Q: The target is an OB domain-containing protein from Candidatus Naiadarchaeales.

Target sequence: MTEMQRPRRAPAMERFISEIRKEDIRVKIFGTISGTENGLAVLEDGTGKIIVDTKEPLEKGEKVIIFGRPIENKGKLELQAEIVKEAPALNEKLYKKAHLLLNKGGL

Starting binder: MSLKEIIKDIRELAKYTSKKYPEFAKIFDKFLDDFEKNPSPEMKKIAKMLVRALQLAVSGDPKAKKQLNEFVKAYKKMKKRMQ

Computed backbone of the complex, before any changes:
């Protein structure tokens, strides 16, 4: 009798919000909480906004790292948060430069 | 992006990172000087390791130090092989 192996969890894909695809299994997003929409936190990273479904209390202005799953809700992508980490020292401008170098800069 | 633009951006990331991790400042400069002179595929691989570590540093992720140490190890190993 052979027990079926569980597939490995997909690694989180580092994404700008504008790059999130509905097919992504798991994403890692850095950004700032810009407010609420329908009682849910809104995350911004300078490329877009996304609603974050989380039970974590998040306040406007908080810099965070969110690991989560993109889900489609009423025709819009939202992020179902799995892990929320504080990132108070996040430098968004330099983070963008690093991301572009790694993904589009020819390294 | 041109190599000159790539180097400039990495230097900016490294300068910021050196404020929190000053023990790496000299090896950043040394590596980037070497990389600019010889942007081989192996050097580009090590540069990518560096940029990943710098990305963690500018995000405030404490794993940055571990990744910086991996960069240093890779760079030193490459230099020893070239001697």

All structures, and all verdicts on whether a mutation changes binding, are computed rather than measured.

What does mutating the binder's glutamine 55 to glutamate do?

A: Predicted affinity is about the same. This helix 3 residue still lies against the target's Tyr95 and Ala98 and now also touches Phe16. The starting binder remains the working design, on which each trial builds until one improves it.

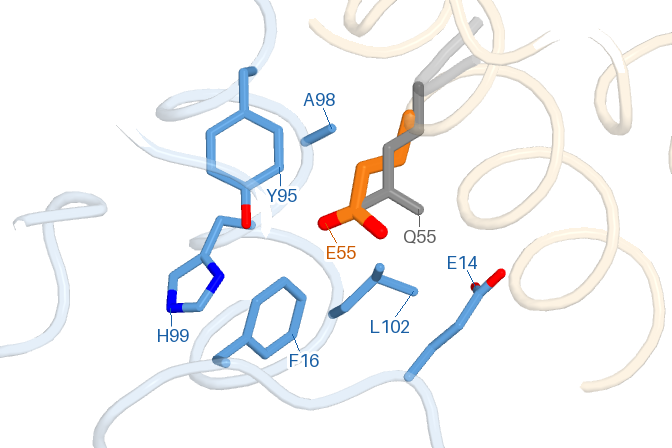
Glutamine 55 (old side chain, gray) to glutamate (new, orange), with target Glu14, Phe16, Tyr95 and Ala98 in blue. The close-ups each come from a single predicted structure, whose polar contacts are dashed; the text counts only contacts that most of the models share.

Q: What about leucine 13 to phenylalanine with arginine 52 to glutamate?

A: The calculation strongly disfavors the pair. Leu13, in helix 1, normally rests on the target's Leu94 and Ala98, and Arg52 on its Leu102. The variant cannot be placed reliably, so its contacts are unknown.

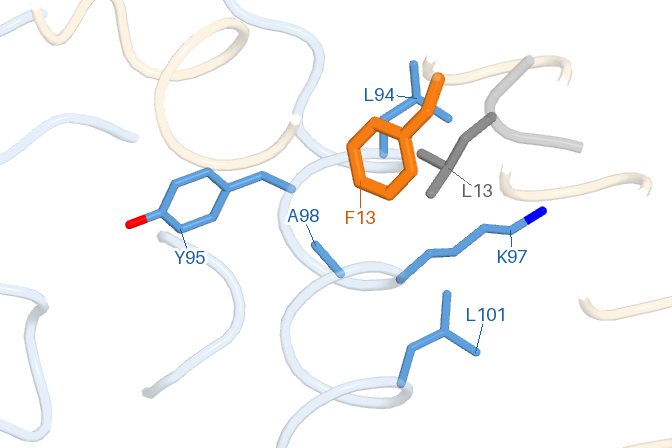
Leucine 13 to phenylalanine, near target Leu94, Ala98 and Leu101.

Q: And valine 51 to serine with glycine 60 to isoleucine?

A: Little change in binding is expected. Of the target's Ala98, Leu101 and Leu102, the small, polar serine keeps only Leu102, while Ile60 reaches from a loop to target Leu90. The binder shifts and sheds other contacts, so gains and losses may cancel.

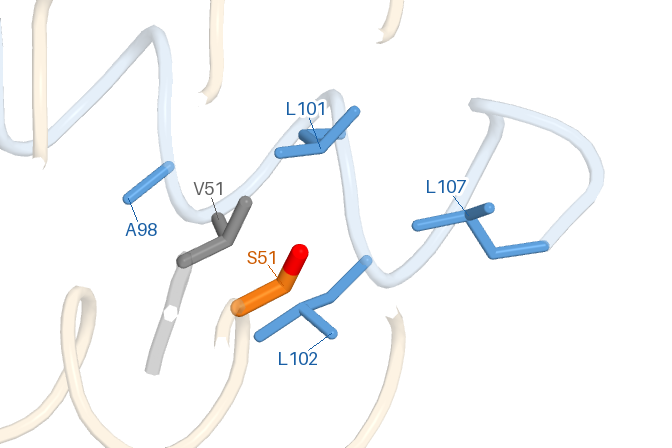
Valine 51 to serine, near target Ala98, Leu101 and Leu102.

Q: How does leucine 13 to phenylalanine fare alone?

A: It is predicted to bind far more weakly, with no dependable placement. The ring may be too bulky for leucine's spot against target Leu94 and Ala98. This mutation could account for the earlier pair's result by itself.

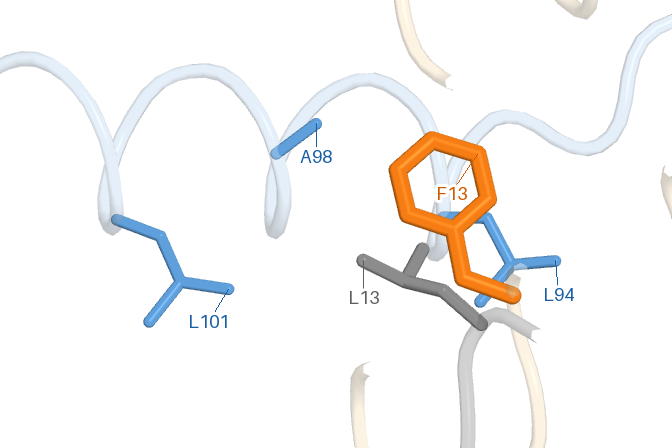
Leucine 13 to phenylalanine alone, beside target Leu94, Ala98 and Leu101.

Q: Asparagine 38 to glycine?

A: The calculation is essentially indifferent. Neither residue at this loop position makes lasting contact with the target.

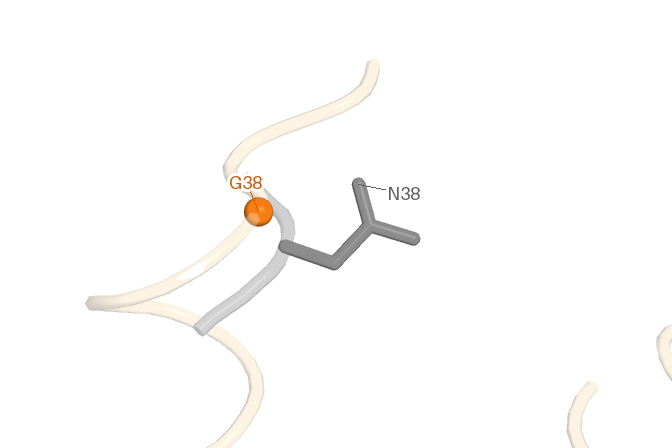
Asparagine 38 to glycine, with no target residue close enough to draw.

Q: What of glutamate 12 to arginine, lysine 48 to alanine and leucine 56 to lysine?

A: Together they are expected to hurt badly, and no trustworthy complex emerges. Glu12 forms a salt bridge with target Lys97, which arginine might repel. Lys48 only grazes the target and Leu56 has no stable contact with it, but this trial cannot separate the three effects.

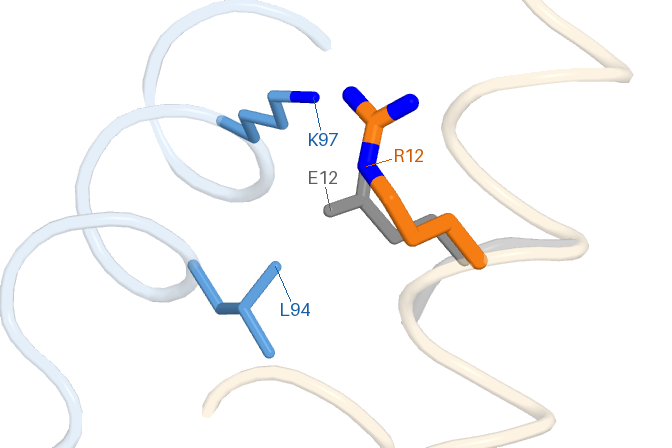
Glutamate 12 to arginine, overlaid on the working design's pose, with target Leu94 and Lys97.

Q: And lysine 48 to arginine?

A: Predicted binding holds level. Where lysine brushes the target's Leu102 and Leu107, arginine hydrogen-bonds to their backbones and leans on Leu107. The added contacts bring no evident benefit, so lysine stays.

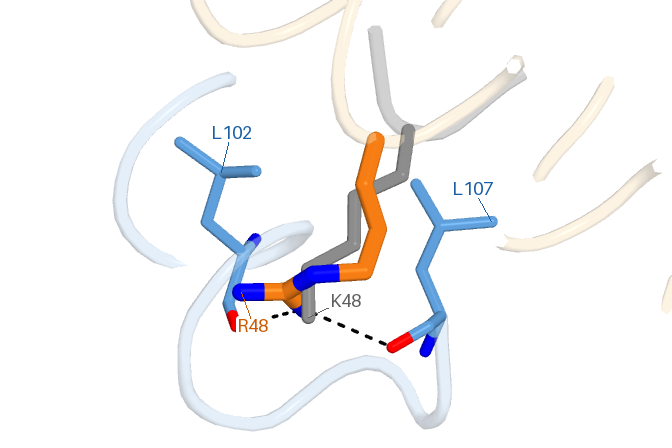
Lysine 48 to arginine, with target Leu102 and Leu107.

Q: How about isoleucine 6 to valine with tyrosine 16 to glutamate?

A: Predicted affinity hardly moves, and neither is kept. In helix 1, Val6 preserves the hydrophobic contact with target Leu101 and Leu107 and adds Gly106. Glu16 holds on to target Leu94 but loses Asn91.

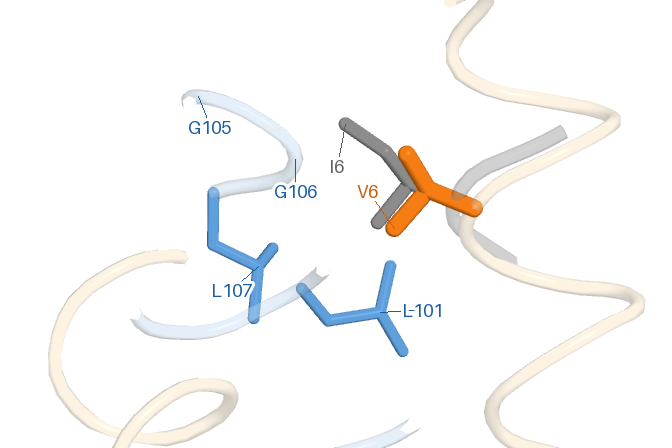
Isoleucine 6 to valine, with target Leu101, Gly106 and Leu107.

Q: What happens with isoleucine 10 to tryptophan, glutamate 12 to tryptophan and leucine 13 to methionine?

A: This is expected to be a much weaker binder, and its position is unresolved. The acid that pairs with target Lys97 is gone, and two large rings may crowd helix 1, though no single mutation can be blamed.

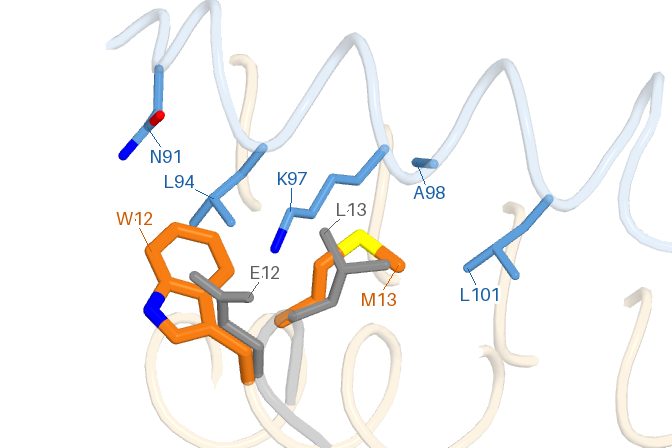
Glutamate 12 to tryptophan and leucine 13 to methionine, overlaid on the working design's pose, with target Leu94, Lys97 and Ala98.

Q: Serine 59 to alanine?

A: The calculation treats it as roughly neutral. This helix 3 position trades the target's Phe30 for its Tyr95, suggesting that the hydroxyl is dispensable.

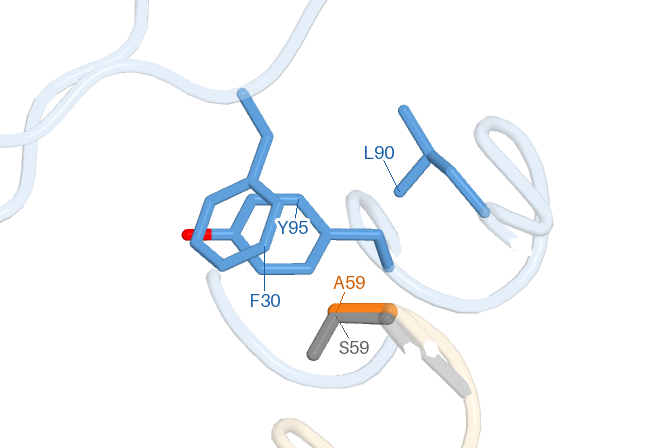
Serine 59 to alanine, with target Phe30, Leu90 and Tyr95.

Q: And glutamine 55 to arginine with leucine 56 to proline?

A: Predicted affinity is far lower, without a credible bound arrangement. Proline may disrupt helix 3 just where it meets target Tyr95 and Ala98, but arginine's own effect is unknown.

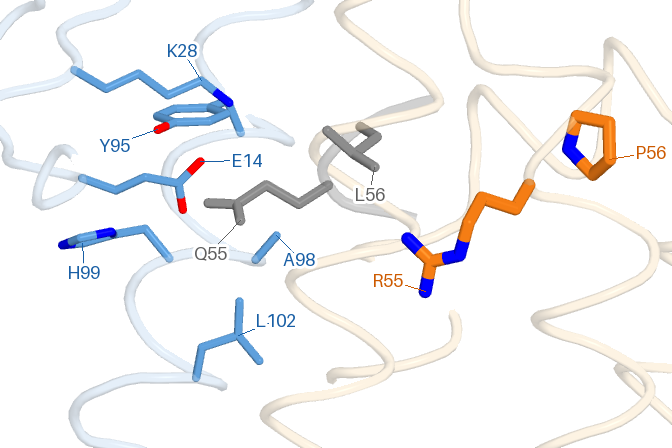
Glutamine 55 to arginine and leucine 56 to proline, overlaid on the working design's pose, with target Glu14, Tyr95 and Ala98.

Q: What about aspartate 9 to isoleucine with leucine 13 to phenylalanine?

A: The pair is disfavored by the calculation. Ile9 still touches target Lys97 and Leu101 but cannot form aspartate's salt bridge to Lys97. Phe13 does settle against target Leu94 and Ala98 here, so the ring can be accommodated, though perhaps poorly.

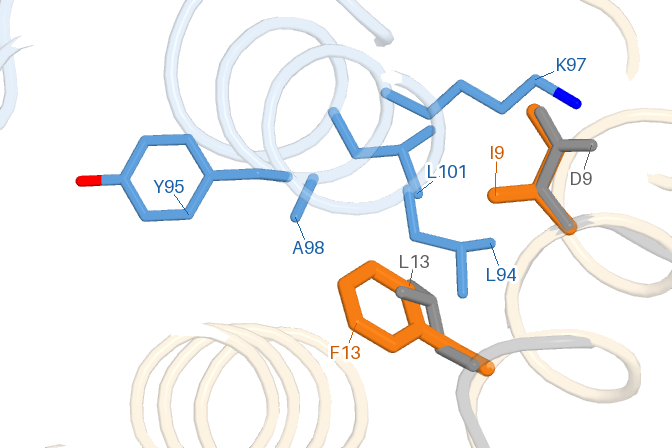
Aspartate 9 to isoleucine and leucine 13 to phenylalanine, with the old binder overlaid on the new pose, near target Leu94, Lys97 and Ala98.

Q: Valine 51 to phenylalanine?

A: It is expected to hurt greatly. Valine nestles among target Ala98, Leu101 and Leu102, whereas the variant finds no reliable seat. Since serine was tolerated in an earlier pair, excess bulk is the likely problem.

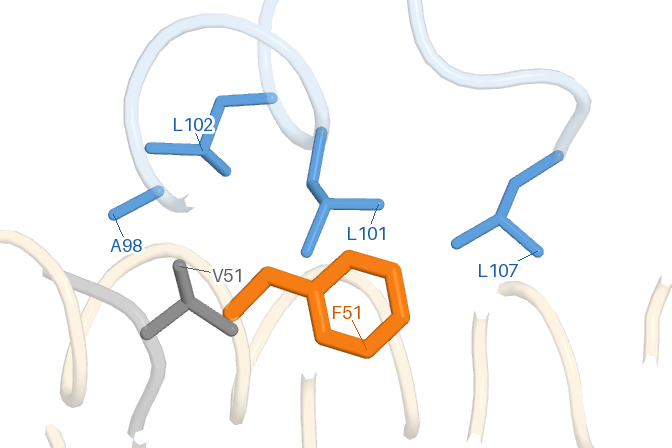
Valine 51 to phenylalanine, with target Ala98, Leu101, Leu102 and Leu107.

Q: How do methionine 1 to valine, tyrosine 16 to glutamine and arginine 52 to phenylalanine fare?

A: The variant is predicted to bind more weakly. It docks differently, with Phe52 leaving target Leu102 for Glu14, Arg15, Phe16, Phe30 and Tyr95. Residue 1 moves from target Leu101 and Gly105 to Lys97, and Gln16 loses tyrosine's hold on target Asn91 and Leu94. The new aromatic contacts apparently do not compensate.

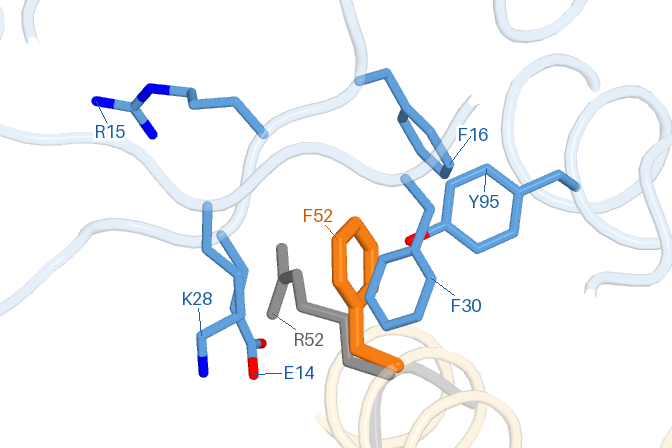
Arginine 52 to phenylalanine, with the old binder overlaid on the new pose, near target Phe16, Phe30 and Tyr95.

Q: What of valine 58 to alanine with serine 59 to threonine?

A: Predicted affinity is higher, and this becomes the working design. Ala58 retains the backbone hydrogen bond to target Asn91 and the contacts with Leu94 and Tyr95. Thr59 touches target Tyr95 as well as Phe30. Its extra methyl may suit those rings, but neither mutation is tested alone.

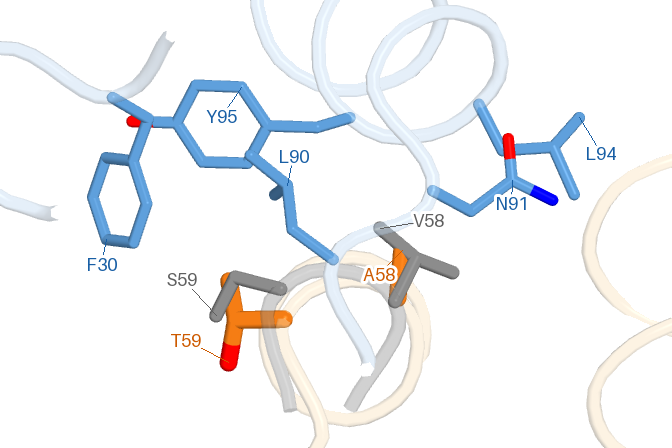
Valine 58 to alanine and serine 59 to threonine, with target Phe30, Asn91, Leu94 and Tyr95.

Q: And glutamate 12 to tyrosine, leucine 13 to valine and valine 51 to glutamate?

A: This is expected to be a weaker binder than the new working design, so it is dropped. Tyr12 cannot form the salt bridge to target Lys97, and both Val13 and Glu51 lose target Ala98. Glu51 also puts a charge against target Leu101 and Leu102. Any of these could contribute.

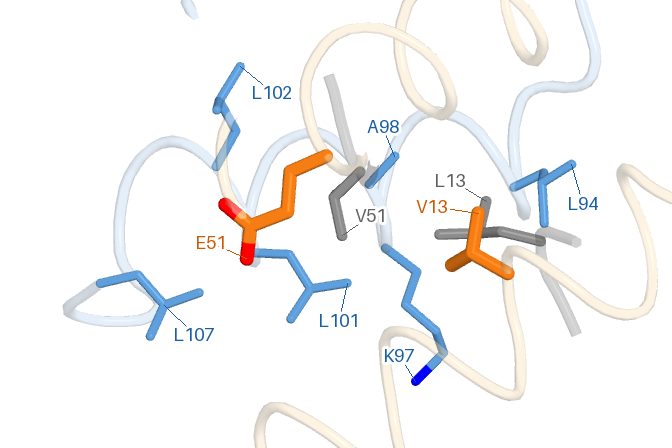
Valine 51 to glutamate and leucine 13 to valine, with target Leu94, Ala98, Leu101 and Leu102.

Q: Glutamine 55 to lysine?

A: The calculation favors it, and it joins the working design. Lysine keeps target Tyr95 and Ala98, adds His99 and Leu102, and forms a salt bridge with Glu14. Its reach and positive charge probably provide a bonus rather than meet a requirement, since glutamate here was neutral.

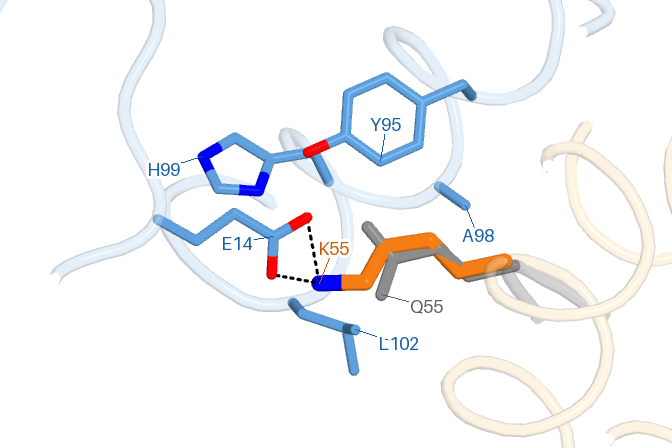
Glutamine 55 to lysine, with target Glu14, Tyr95, His99 and Leu102.

Q: What about methionine 1 to glutamine, isoleucine 6 to glutamine and alanine 57 to valine?

A: The variant is predicted to bind more tightly, and all three are kept. Gln6 stays on target Leu101 and exchanges contact with Leu107 for a hydrogen bond to the Gly105 backbone. Gln1 only skims the target, Val57 makes no persistent contact, and binder Asp9 loses target Leu101. The hydrogen bond is a plausible cause, though not an isolated one.

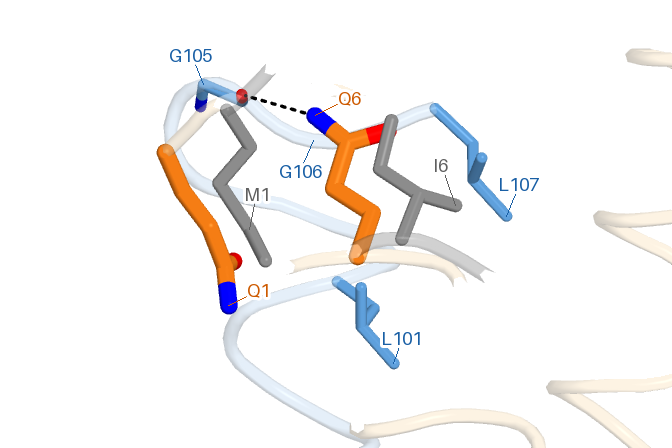
Isoleucine 6 and methionine 1 to glutamine, with target Leu101, Gly105 and Leu107.

Q: Which design comes out best overall?

A: That working design, with predicted affinity far above the start. It carries Gln1, Gln6, Lys55, Val57, Ala58 and Thr59.

Final binder: QSLKEQIKDIRELAKYTSKKYPEFAKIFDKFLDDFEKNPSPEMKKIAKMLVRALKLVATGDPKAKKQLNEFVKAYKKMKKRMQ

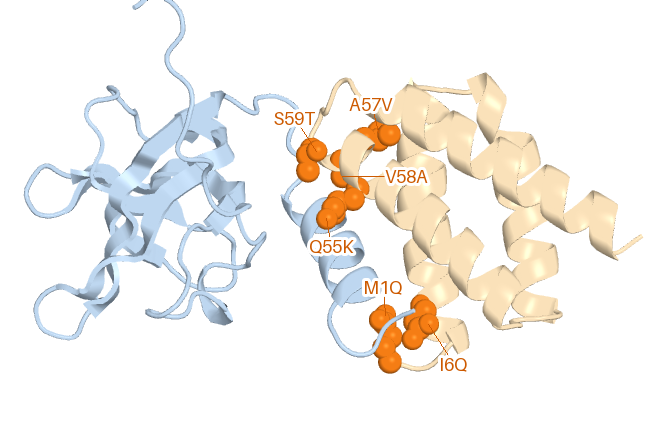
The final complex, with the target pale blue, the binder pale orange and side chains that differ from the start as orange spheres.

Q: What does this target want from a binder?

A: The predictions favor binder helices 1 and 3 covering the target's hydrophobic stripe of Leu94, Tyr95, Ala98, Leu101 and Leu102. Modest aliphatic side chains, Leu13 and Val51, suit the center, flanked by Tyr16 and Arg52. The compact pair Ala58 and Thr59 fits beside target Tyr95, with a backbone hydrogen bond from residue 58 to target Asn91.

Around the edge they favor complementary polar groups: acids at 9 and 12 facing target Lys97, with Glu12 also reaching target Lys93, lysine at 55 facing target Glu14, and possibly glutamine at 6 for the target's Gly105 backbone.

They disfavor phenylalanine at 13 or 51. Combined mutations also suggest, less firmly, avoiding loss of those acids, a charge at 51, or proline within helix 3.